Nanobody substitutions at a helical surface of TdcF

The starting design is a 112-residue nanobody set against a mostly helical patch of the TdcF protein from Oscillibacter.

Target: MKSAWSTPSAPRPSSWIAQVSKSDALGAAWVSGLISQEAGGEVITGTSVAEQTRLILENLKNIVEDMGLTMEHIIKTNIFMRDLKDFNEMDAVYRRYFNSENPPARQCVEAGVWGGLDVEISAVVVLR

Starting nanobody: EVQLVESGGGLVQAGGSLRLSCVASGIILDDTFTAWYRQPPGNERDWVATIDEKTAYLADSVKGRFTVSRDNAKNTLYLQMNSLEPEDTATYYCWDFEEDIWGQGTLVTVSS

Folding the sequences together gives this model.
């Protein structure tokens, strides 16, 4: 059985999209794509790729911690960037949130991002 | 009060070198995540380089020409710019990740 879950500590999407979708059968949860947005819903524009990545990963951290987990429980990140020329800028921030000994699997590709922003990240989390 | 103050900008001929300084007050830069950005005239601010602890990251456009470093005793971040090109003309800013603050900027003009 799947179930939706959310926390006010991170941006909550519209009623048609779960912030987090959990599967007890798989022992895992899927976190919806996060963009440069504050928990209260305000989209933060005009900022650098580093600033956007920081806000996204702080929101992701708040989600996993409110689930009773840590960033160590993330098994996959999916990263969408408006322009891969900015990859190193994003990656410098990203490395502050994960460790090199047991990192999540990662996909990073070039794509359009909502609101004309530069970075979007989604994640898969193990529940145990 | 936390401040970042850039200096060392000026007019330089293509192929020349400059060293920019970013002096911090109200925070200690020791092993922090700090960065250089630049804003060319009439354009958006571009990332140039980051230093986090002892690890340096550079934009592809400046790799091999620029070096970022930090002197903890002087609480100062540096950007050494070599083999300057007219396309390097911009106002250069430093940024601190933890405090999310910017300096006022220092102008670099590279003439052909």
């Amino acid at each position: 059985m799947k179930s939706a879950w959310s926390t006010p500590s991170a941006p909550r999407p519209s009623s048609w999209i779960a912030q987090v979708s959990k599967s007890d059968a798989l022992g895992a949860a899927w976190v919806s794509g996060l963009i440069s947005q504050e928990a209260g819903g305000e989209v933060i524009t005009g900022t650098s790729v580093a600033e956007q990545t920081r806000l996204i990963l702080e929101n992701l951290k708040n989600i996993v911690e409110d689930m009773g987990l840590t960033m160590e429980h993330i098994i996959k990140t999916n990263i969408f960037m408006r322009d891969l020329k900015d990859f190193n800028e994003m990656d410098a921030v990203y490395r502050r949130y994960f460790n090199s000994e047991n990192p999540p699997a990662r996909q990073c590709v070039e794509a359009g991002v909502w609101g004309g922003l530069d970075v979007e990240i989604s994640a898969v989390v193990v529940l145990r | 009060e936390v401040q970042l103050v850039e200096s060392g900008g000026g007019l330089v001929q293509a192929g020349g070198s400059l060293r920019l300084s970013c002096v911090a007050s109200g925070i200690i830069l020791d092993d922090t995540f700090t960065a250089w950005y630049r804003q060319p005239p009439g354009n958006e601010r571009d990332w140039v380089a980051t230093i986090d602890e002892k690890t340096a990251y550079l934009a592809d456009s400046v790799k091999g020409r620029f070096t970022v470093s930090r002197d903890n005793a002087k609480n100062t971040l540096y950007l050494q710019m070599n083999s300057l090109e007219p396309e390097d003309t911009a106002t250069y800013y430093c940024w601190d990740f933890e405090e999310d603050i910017w300096g006022q900027g220092t102008l670099v003009t590279v003439s052909s």

Numbering is sequential along each chain, with no antibody scheme. All structures and outcomes here are computed predictions, untested by experiment.

The nanobody's framework residues Tyr37 and Trp47 rest against target Ser48, Asn88 and Glu89. Its Phe33 in CDR1, with Thr50 and Tyr57 in CDR2, covers target Ala92, while Trp95 and Phe97 in CDR3 reach target Ala50, Glu51, Arg54 and Val93. Binder Asp52 and Glu98 form salt bridges with target Arg96. Every substitution below is in the binder.

Mutant 1. D52V + L58Y alters CDR2, where Asp52 pairs with target Arg96 and the Leu58 backbone hydrogen-bonds to target Asn88. The predicted binding verdict: much worsened. No reliable complex emerges, so contacts cannot explain the result, and the starting design remains the running best.

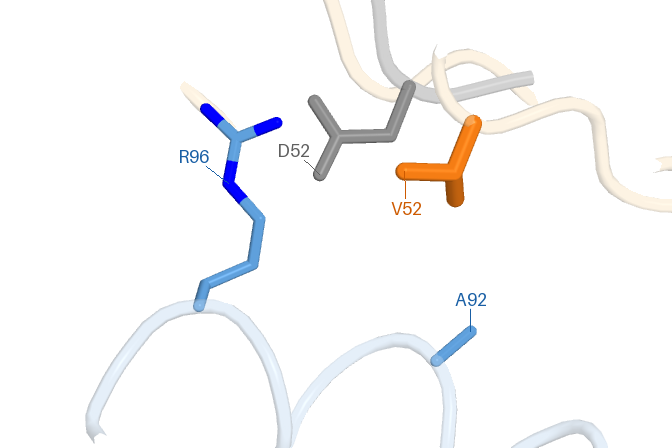
D52V near target Ala92 and Arg96, with the old side chain gray, the new one orange and target residues blue. Dashes in these pictures mark polar contacts in a single prediction; the description keeps to bonds found in a majority of the models.

Mutant 2. In F33L + T55E + E98D, Phe33 covers target Ala92, Val93 and Arg96, Thr55 has no lasting partner, and Glu98 engages target Arg54 and Arg96. It seems that this trio favors predicted binding, and it is carried forward. Glu55 gains a salt bridge to target Arg95, a plausible contributor, while Leu33 releases Val93. At Arg96, binder Glu53 takes over the salt bridging from positions 52 and 98.

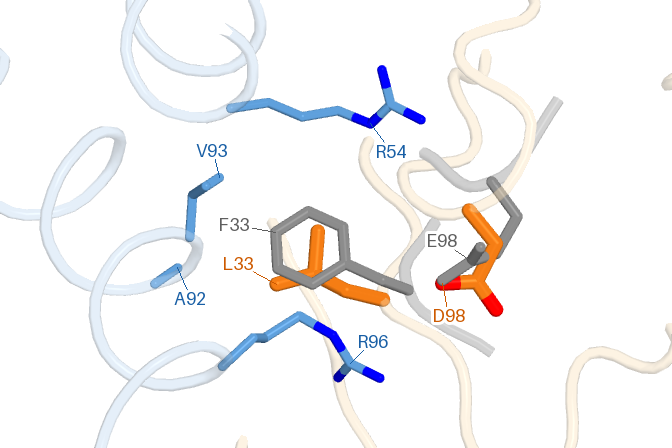
F33L and E98D with target Arg54, Ala92, Val93 and Arg96.

Mutant 3. Y57F + F97M replaces Tyr57, which lies on target Ala92 and Arg95 and hydrogen-bonds to the latter, and Phe97, which touches target Arg54, Val93, Arg96 and Tyr97. After these changes, the binder is predicted to bind tighter, so both stay. Phe57 keeps the packing without the hydroxyl, and Met97 keeps its partners. Flexible methionine may let the interface settle, since Leu33 regains Val93 and Asp52 regains Arg96.

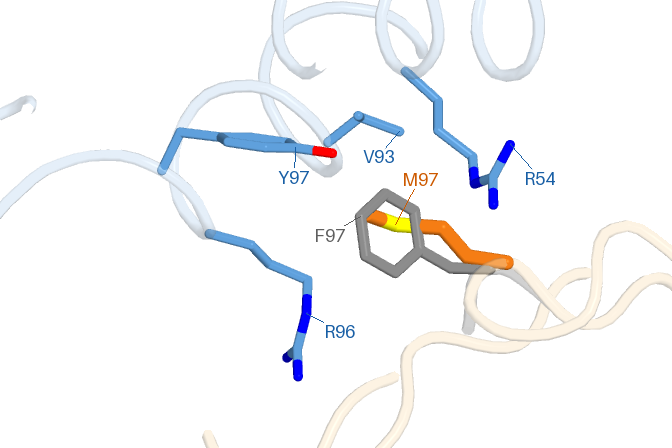
F97M among target Arg54, Val93, Arg96 and Tyr97.

Mutant 4. T34L + D52S + M97Y changes Thr34, which has no steady contact, Asp52, paired with target Arg96, and Met97, beside target Val93. The combination is predicted to be unfavorable for binding and is dropped. Binder Tyr97 adds a hydrogen bond to target Tyr97, but Leu34 and Ser52 find no partner. Binder Asp98 picks up Arg96 as Glu53 lets go; the overall loss of charge pairing may outweigh the new bond.

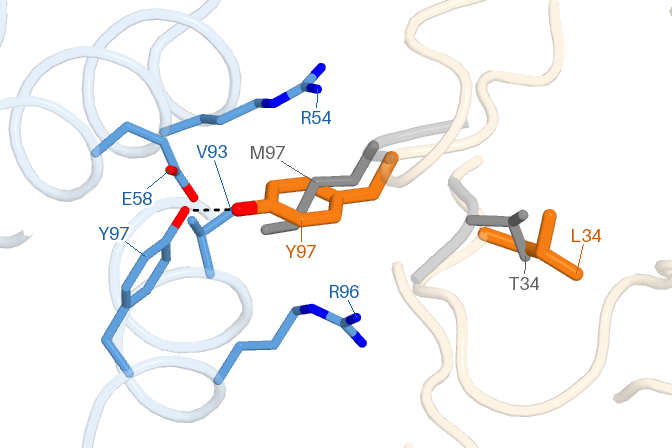
M97Y and T34L with target Arg54, Glu58, Val93, Arg96 and Tyr97.

Mutant 5. D100E lengthens a CDR3 acid that sits near the like charge of target Glu51. The computed binding verdict: improved, giving a new running best. Glu100 packs against target Arg54 and forms a salt bridge with it. This substitution acts alone, and its extra methylene probably lets the carboxylate trade a repulsive neighbor for an attractive one.

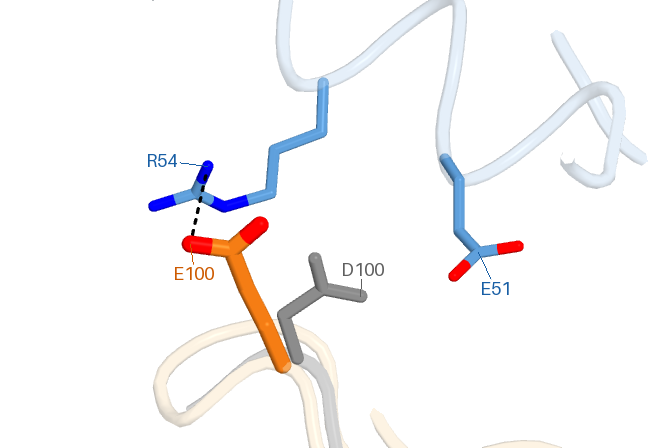
D100E with target Glu51 and Arg54.

Mutant 6. D31Y + E55L + F57Q + E100P replaces Asp31, whose backbone bonds to target Arg96, Glu55 and Glu100, paired with target Arg95 and Arg54, and Phe57, lying over target Ala92. It seems that this set strongly disfavors predicted binding, and it is discarded. Tyr31 keeps the backbone bond and Leu55 still touches Arg95, but Gln57 and Pro100 only graze the target. Losing salt bridges and aromatic packing together probably explains the drop.

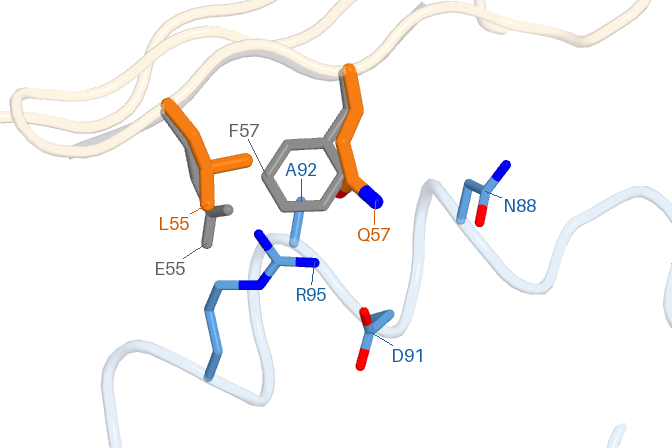
F57Q and E55L with target Asn88, Asp91, Ala92 and Arg95.

Mutant 7. In T50A + E55D + F57S + M97Q, Thr50 and Phe57 cover target Ala92, Glu55 pairs with target Arg95, and Met97 rests on target Arg54 and Val93. With these substitutions the binder is expected to bind more loosely, so none is kept. Gln97 preserves its packing, but Ala50 and Ser57 scarcely reach Ala92. Asp55 touches Arg95 without a salt bridge, suggesting that length matters along with charge.

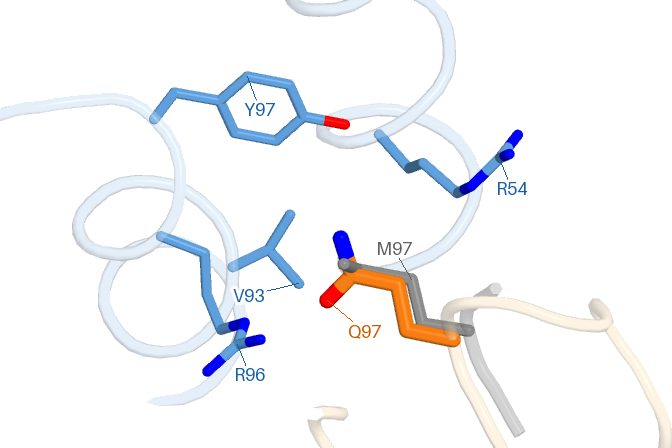
M97Q with target Arg54, Val93, Arg96 and Tyr97.

Mutant 8. D52G + F57D + L58D replaces Asp52, paired with target Arg96, Phe57, on target Ala92 and Arg95, and Leu58, which brushes target Asn88. The trio is computed to be very unfavorable for binding and is set aside. Asp57 gains a salt bridge to Arg95 but leaves Ala92, while Gly52 and binder Glu53 lose their hold on Arg96. The new charge pair apparently cannot cover these losses.

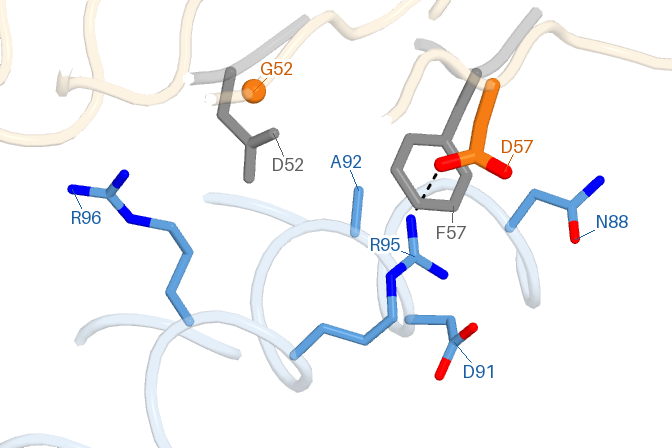
F57D and D52G with target Asn88, Asp91, Ala92, Arg95 and Arg96.

Mutant 9. L33I + T34L + M97Y alters Leu33 and Met97, which share target Val93, and the noncontacting Thr34. The predicted binding verdict: sharply worsened, leaving the running best unchanged. Branching near the backbone at 33 or a ring at 97 might crowd Val93, but there is no dependable structure to check.

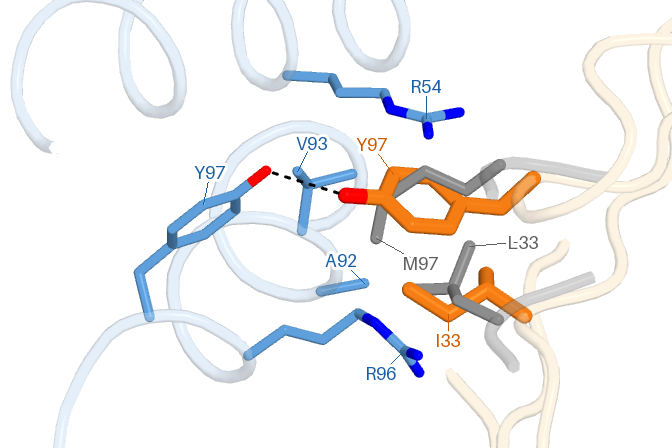
M97Y and L33I with target Arg54, Ala92, Val93, Arg96 and Tyr97.

Mutant 10. D52L + F57I + M97Y replaces the side chains meeting target Arg96, Ala92 and Val93, respectively. It seems that this combination is highly unfavorable to modelled binding, and it too is dropped. The binder's placement becomes uncertain, so the cause stays unclear. Tyrosine at 97 recurs in poorer mutants, though never alone.

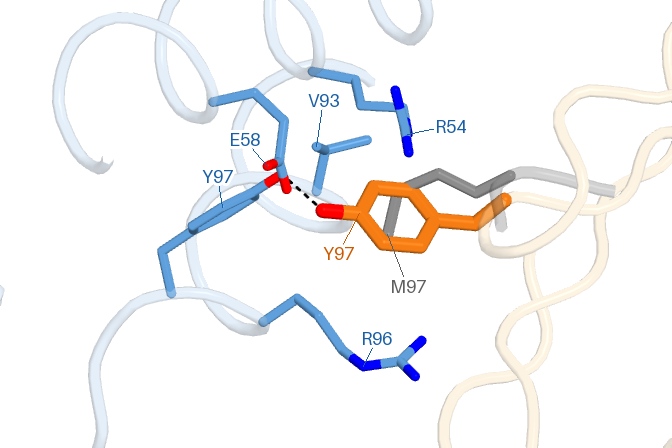
M97Y with target Arg54, Glu58, Val93, Arg96 and Tyr97.

Mutant 11. In L33Q + E55Y + F57I + L58F, Leu33 and Phe57 flank target Ala92, Glu55 pairs with target Arg95, and Leu58 skims target Asn88. After these changes, the binder is predicted to bind far more loosely, and none is retained. No convincing complex forms, although a polar residue facing nonpolar surface and a missing acid are both plausible costs.

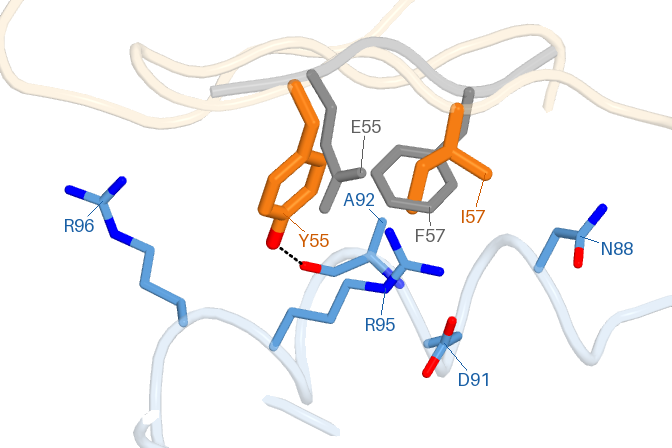
F57I and E55Y with target Asn88, Asp91, Ala92, Arg95 and Arg96.

Mutant 12. D52N + W95Y changes Asp52, paired with target Arg96, and Trp95, which lies across target Ala50 and Glu51. The pair is predicted to be very unfavorable for binding and is not adopted. Asn52 only brushes the target, and Tyr95 leaves Ala50 and hardly reaches Glu51. Binder Tyr37 and Trp102 also lose packing, so the broad indole may support its neighbors.

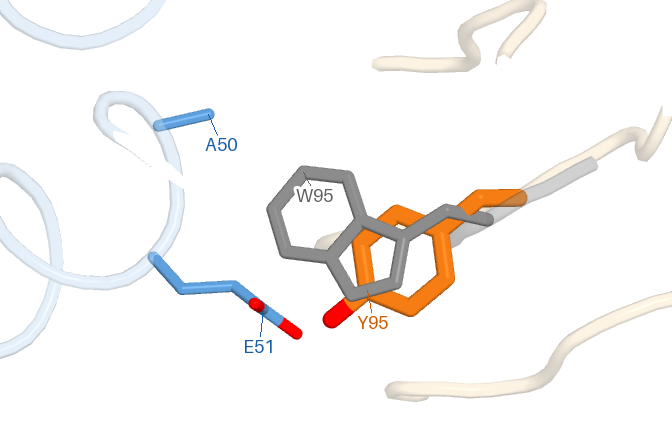
W95Y with target Ala50 and Glu51.

Mutant 13. L33W + D52Q enlarges Leu33, seated on target Ala92, Val93 and Arg96, and neutralizes Asp52, paired with that arginine. The modelled binding verdict: much worsened, so the running best stands. Trp33 adds contact with target Ala50 and a hydrogen bond to the Ala92 backbone, while Gln52 rests on Arg96. Yet binder Asp31 and Glu53 lose their bonds to Arg96, suggesting that the added bulk disturbs existing contacts.

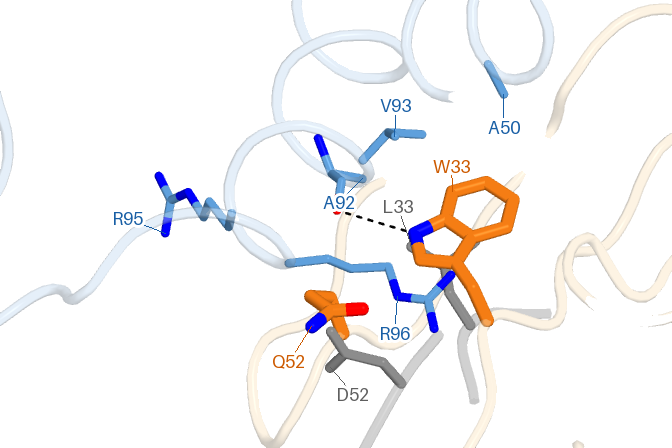
L33W and D52Q with target Ala50, Ala92, Val93, Arg95 and Arg96.

Mutant 14. D31L + T32I + D52W + L58P replaces Asp31, Thr32 and Asp52, all facing target Arg96, and Leu58, near target Asn88. It seems that this set greatly weakens predicted binding, and it is discarded. Trp52 lies against target Arg95 and Arg96, but Leu31 and Ile32 make no steady contact. Binder Asp98 replaces Glu53 at Arg96, whose surroundings may now be too nonpolar.

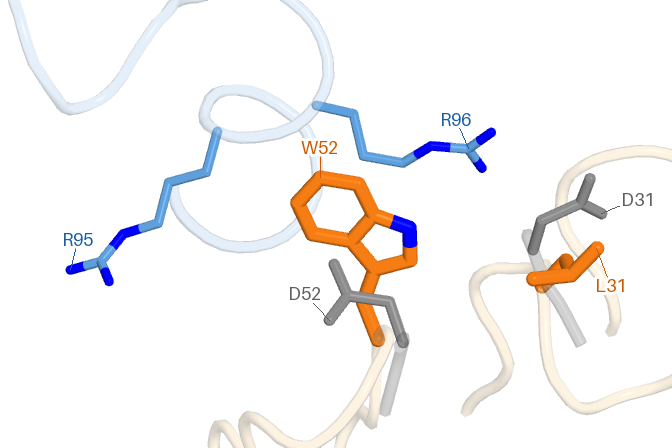
D52W and D31L with target Arg95 and Arg96.

Mutant 15. F57Q + E100R changes Phe57, on target Ala92 and Arg95, and Glu100, paired with target Arg54. After this pair, the binder is expected to bind more loosely, so neither stays. Gln57 holds only Ala92, and Arg100 puts a positive charge against Arg54. Repulsion and reduced packing could both contribute.

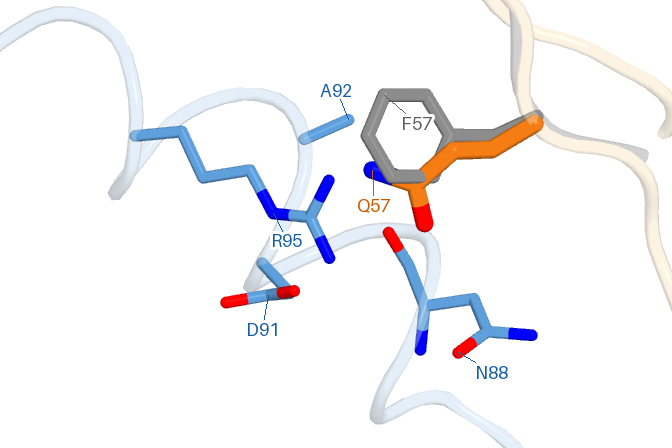
F57Q with target Asn88, Asp91, Ala92 and Arg95.

Mutant 16. In T32D + D52N + A56T + L58Y, Thr32 grazes target Arg96, Asp52 pairs with it, Ala56 has no steady contact, and Leu58 brushes target Asn88. The set is predicted to be favorable for binding and is carried forward. Asn52 packs on Arg96, binder Asp98 takes over the salt bridge, and the other new side chains touch little or nothing. These contacts do not explain the gain. D52N and L58Y each appeared in a poorer mutant, so their company evidently matters.

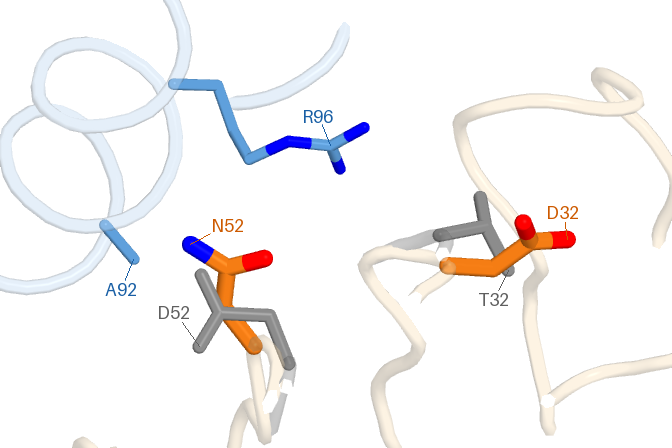
D52N and T32D with target Ala92 and Arg96.

Mutant 16 is the overall best, combining the substitutions of mutants 2, 3, 5 and 16. Its interface is confidently modelled, and it is predicted to bind far better than the start.

Final nanobody: EVQLVESGGGLVQAGGSLRLSCVASGIILDDDLTAWYRQPPGNERDWVATINEKETFYADSVKGRFTVSRDNAKNTLYLQMNSLEPEDTATYYCWDMDEEIWGQGTLVTVSS

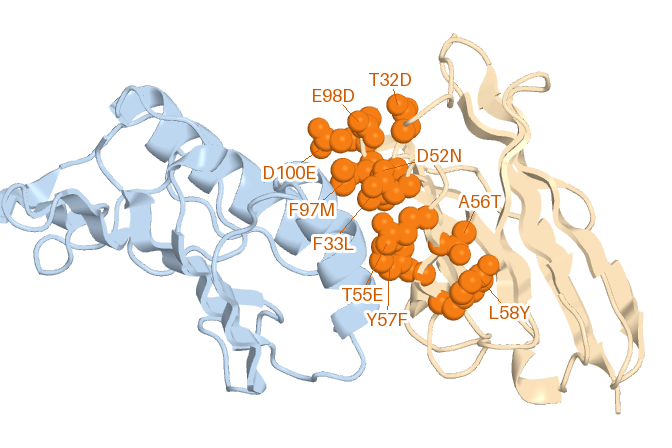
The final complex, with the target pale blue, the binder pale orange and side chains that differ from the start as orange spheres.

For this target, the predictions favor nonpolar packing ringed by acids. Binder Leu33, Thr50, Phe57 and Met97 cover target Ala92, Val93 and the neighboring arginines. Binder Trp95 and Trp102 lie over the target's Ala50 and Glu51 patch, while Tyr37 and Trp47 hold its Ser48, Asn88 and Glu89 edge. Long glutamates at binder 55 and 100 reach target Arg95 and Arg54. Target Arg96 is best given an acidic partner, here binder Asp98, with position 52 accepting aspartate or, in the right setting, asparagine.

The predictions disfavor losing the ring at binder 57, shrinking Trp95, putting bulky aromatics at 33 or 97, making 52 hydrophobic, and removing or reversing the charges at 55 and 100. These cautions come from combined substitutions, so they remain inferences; only D100E is tried alone.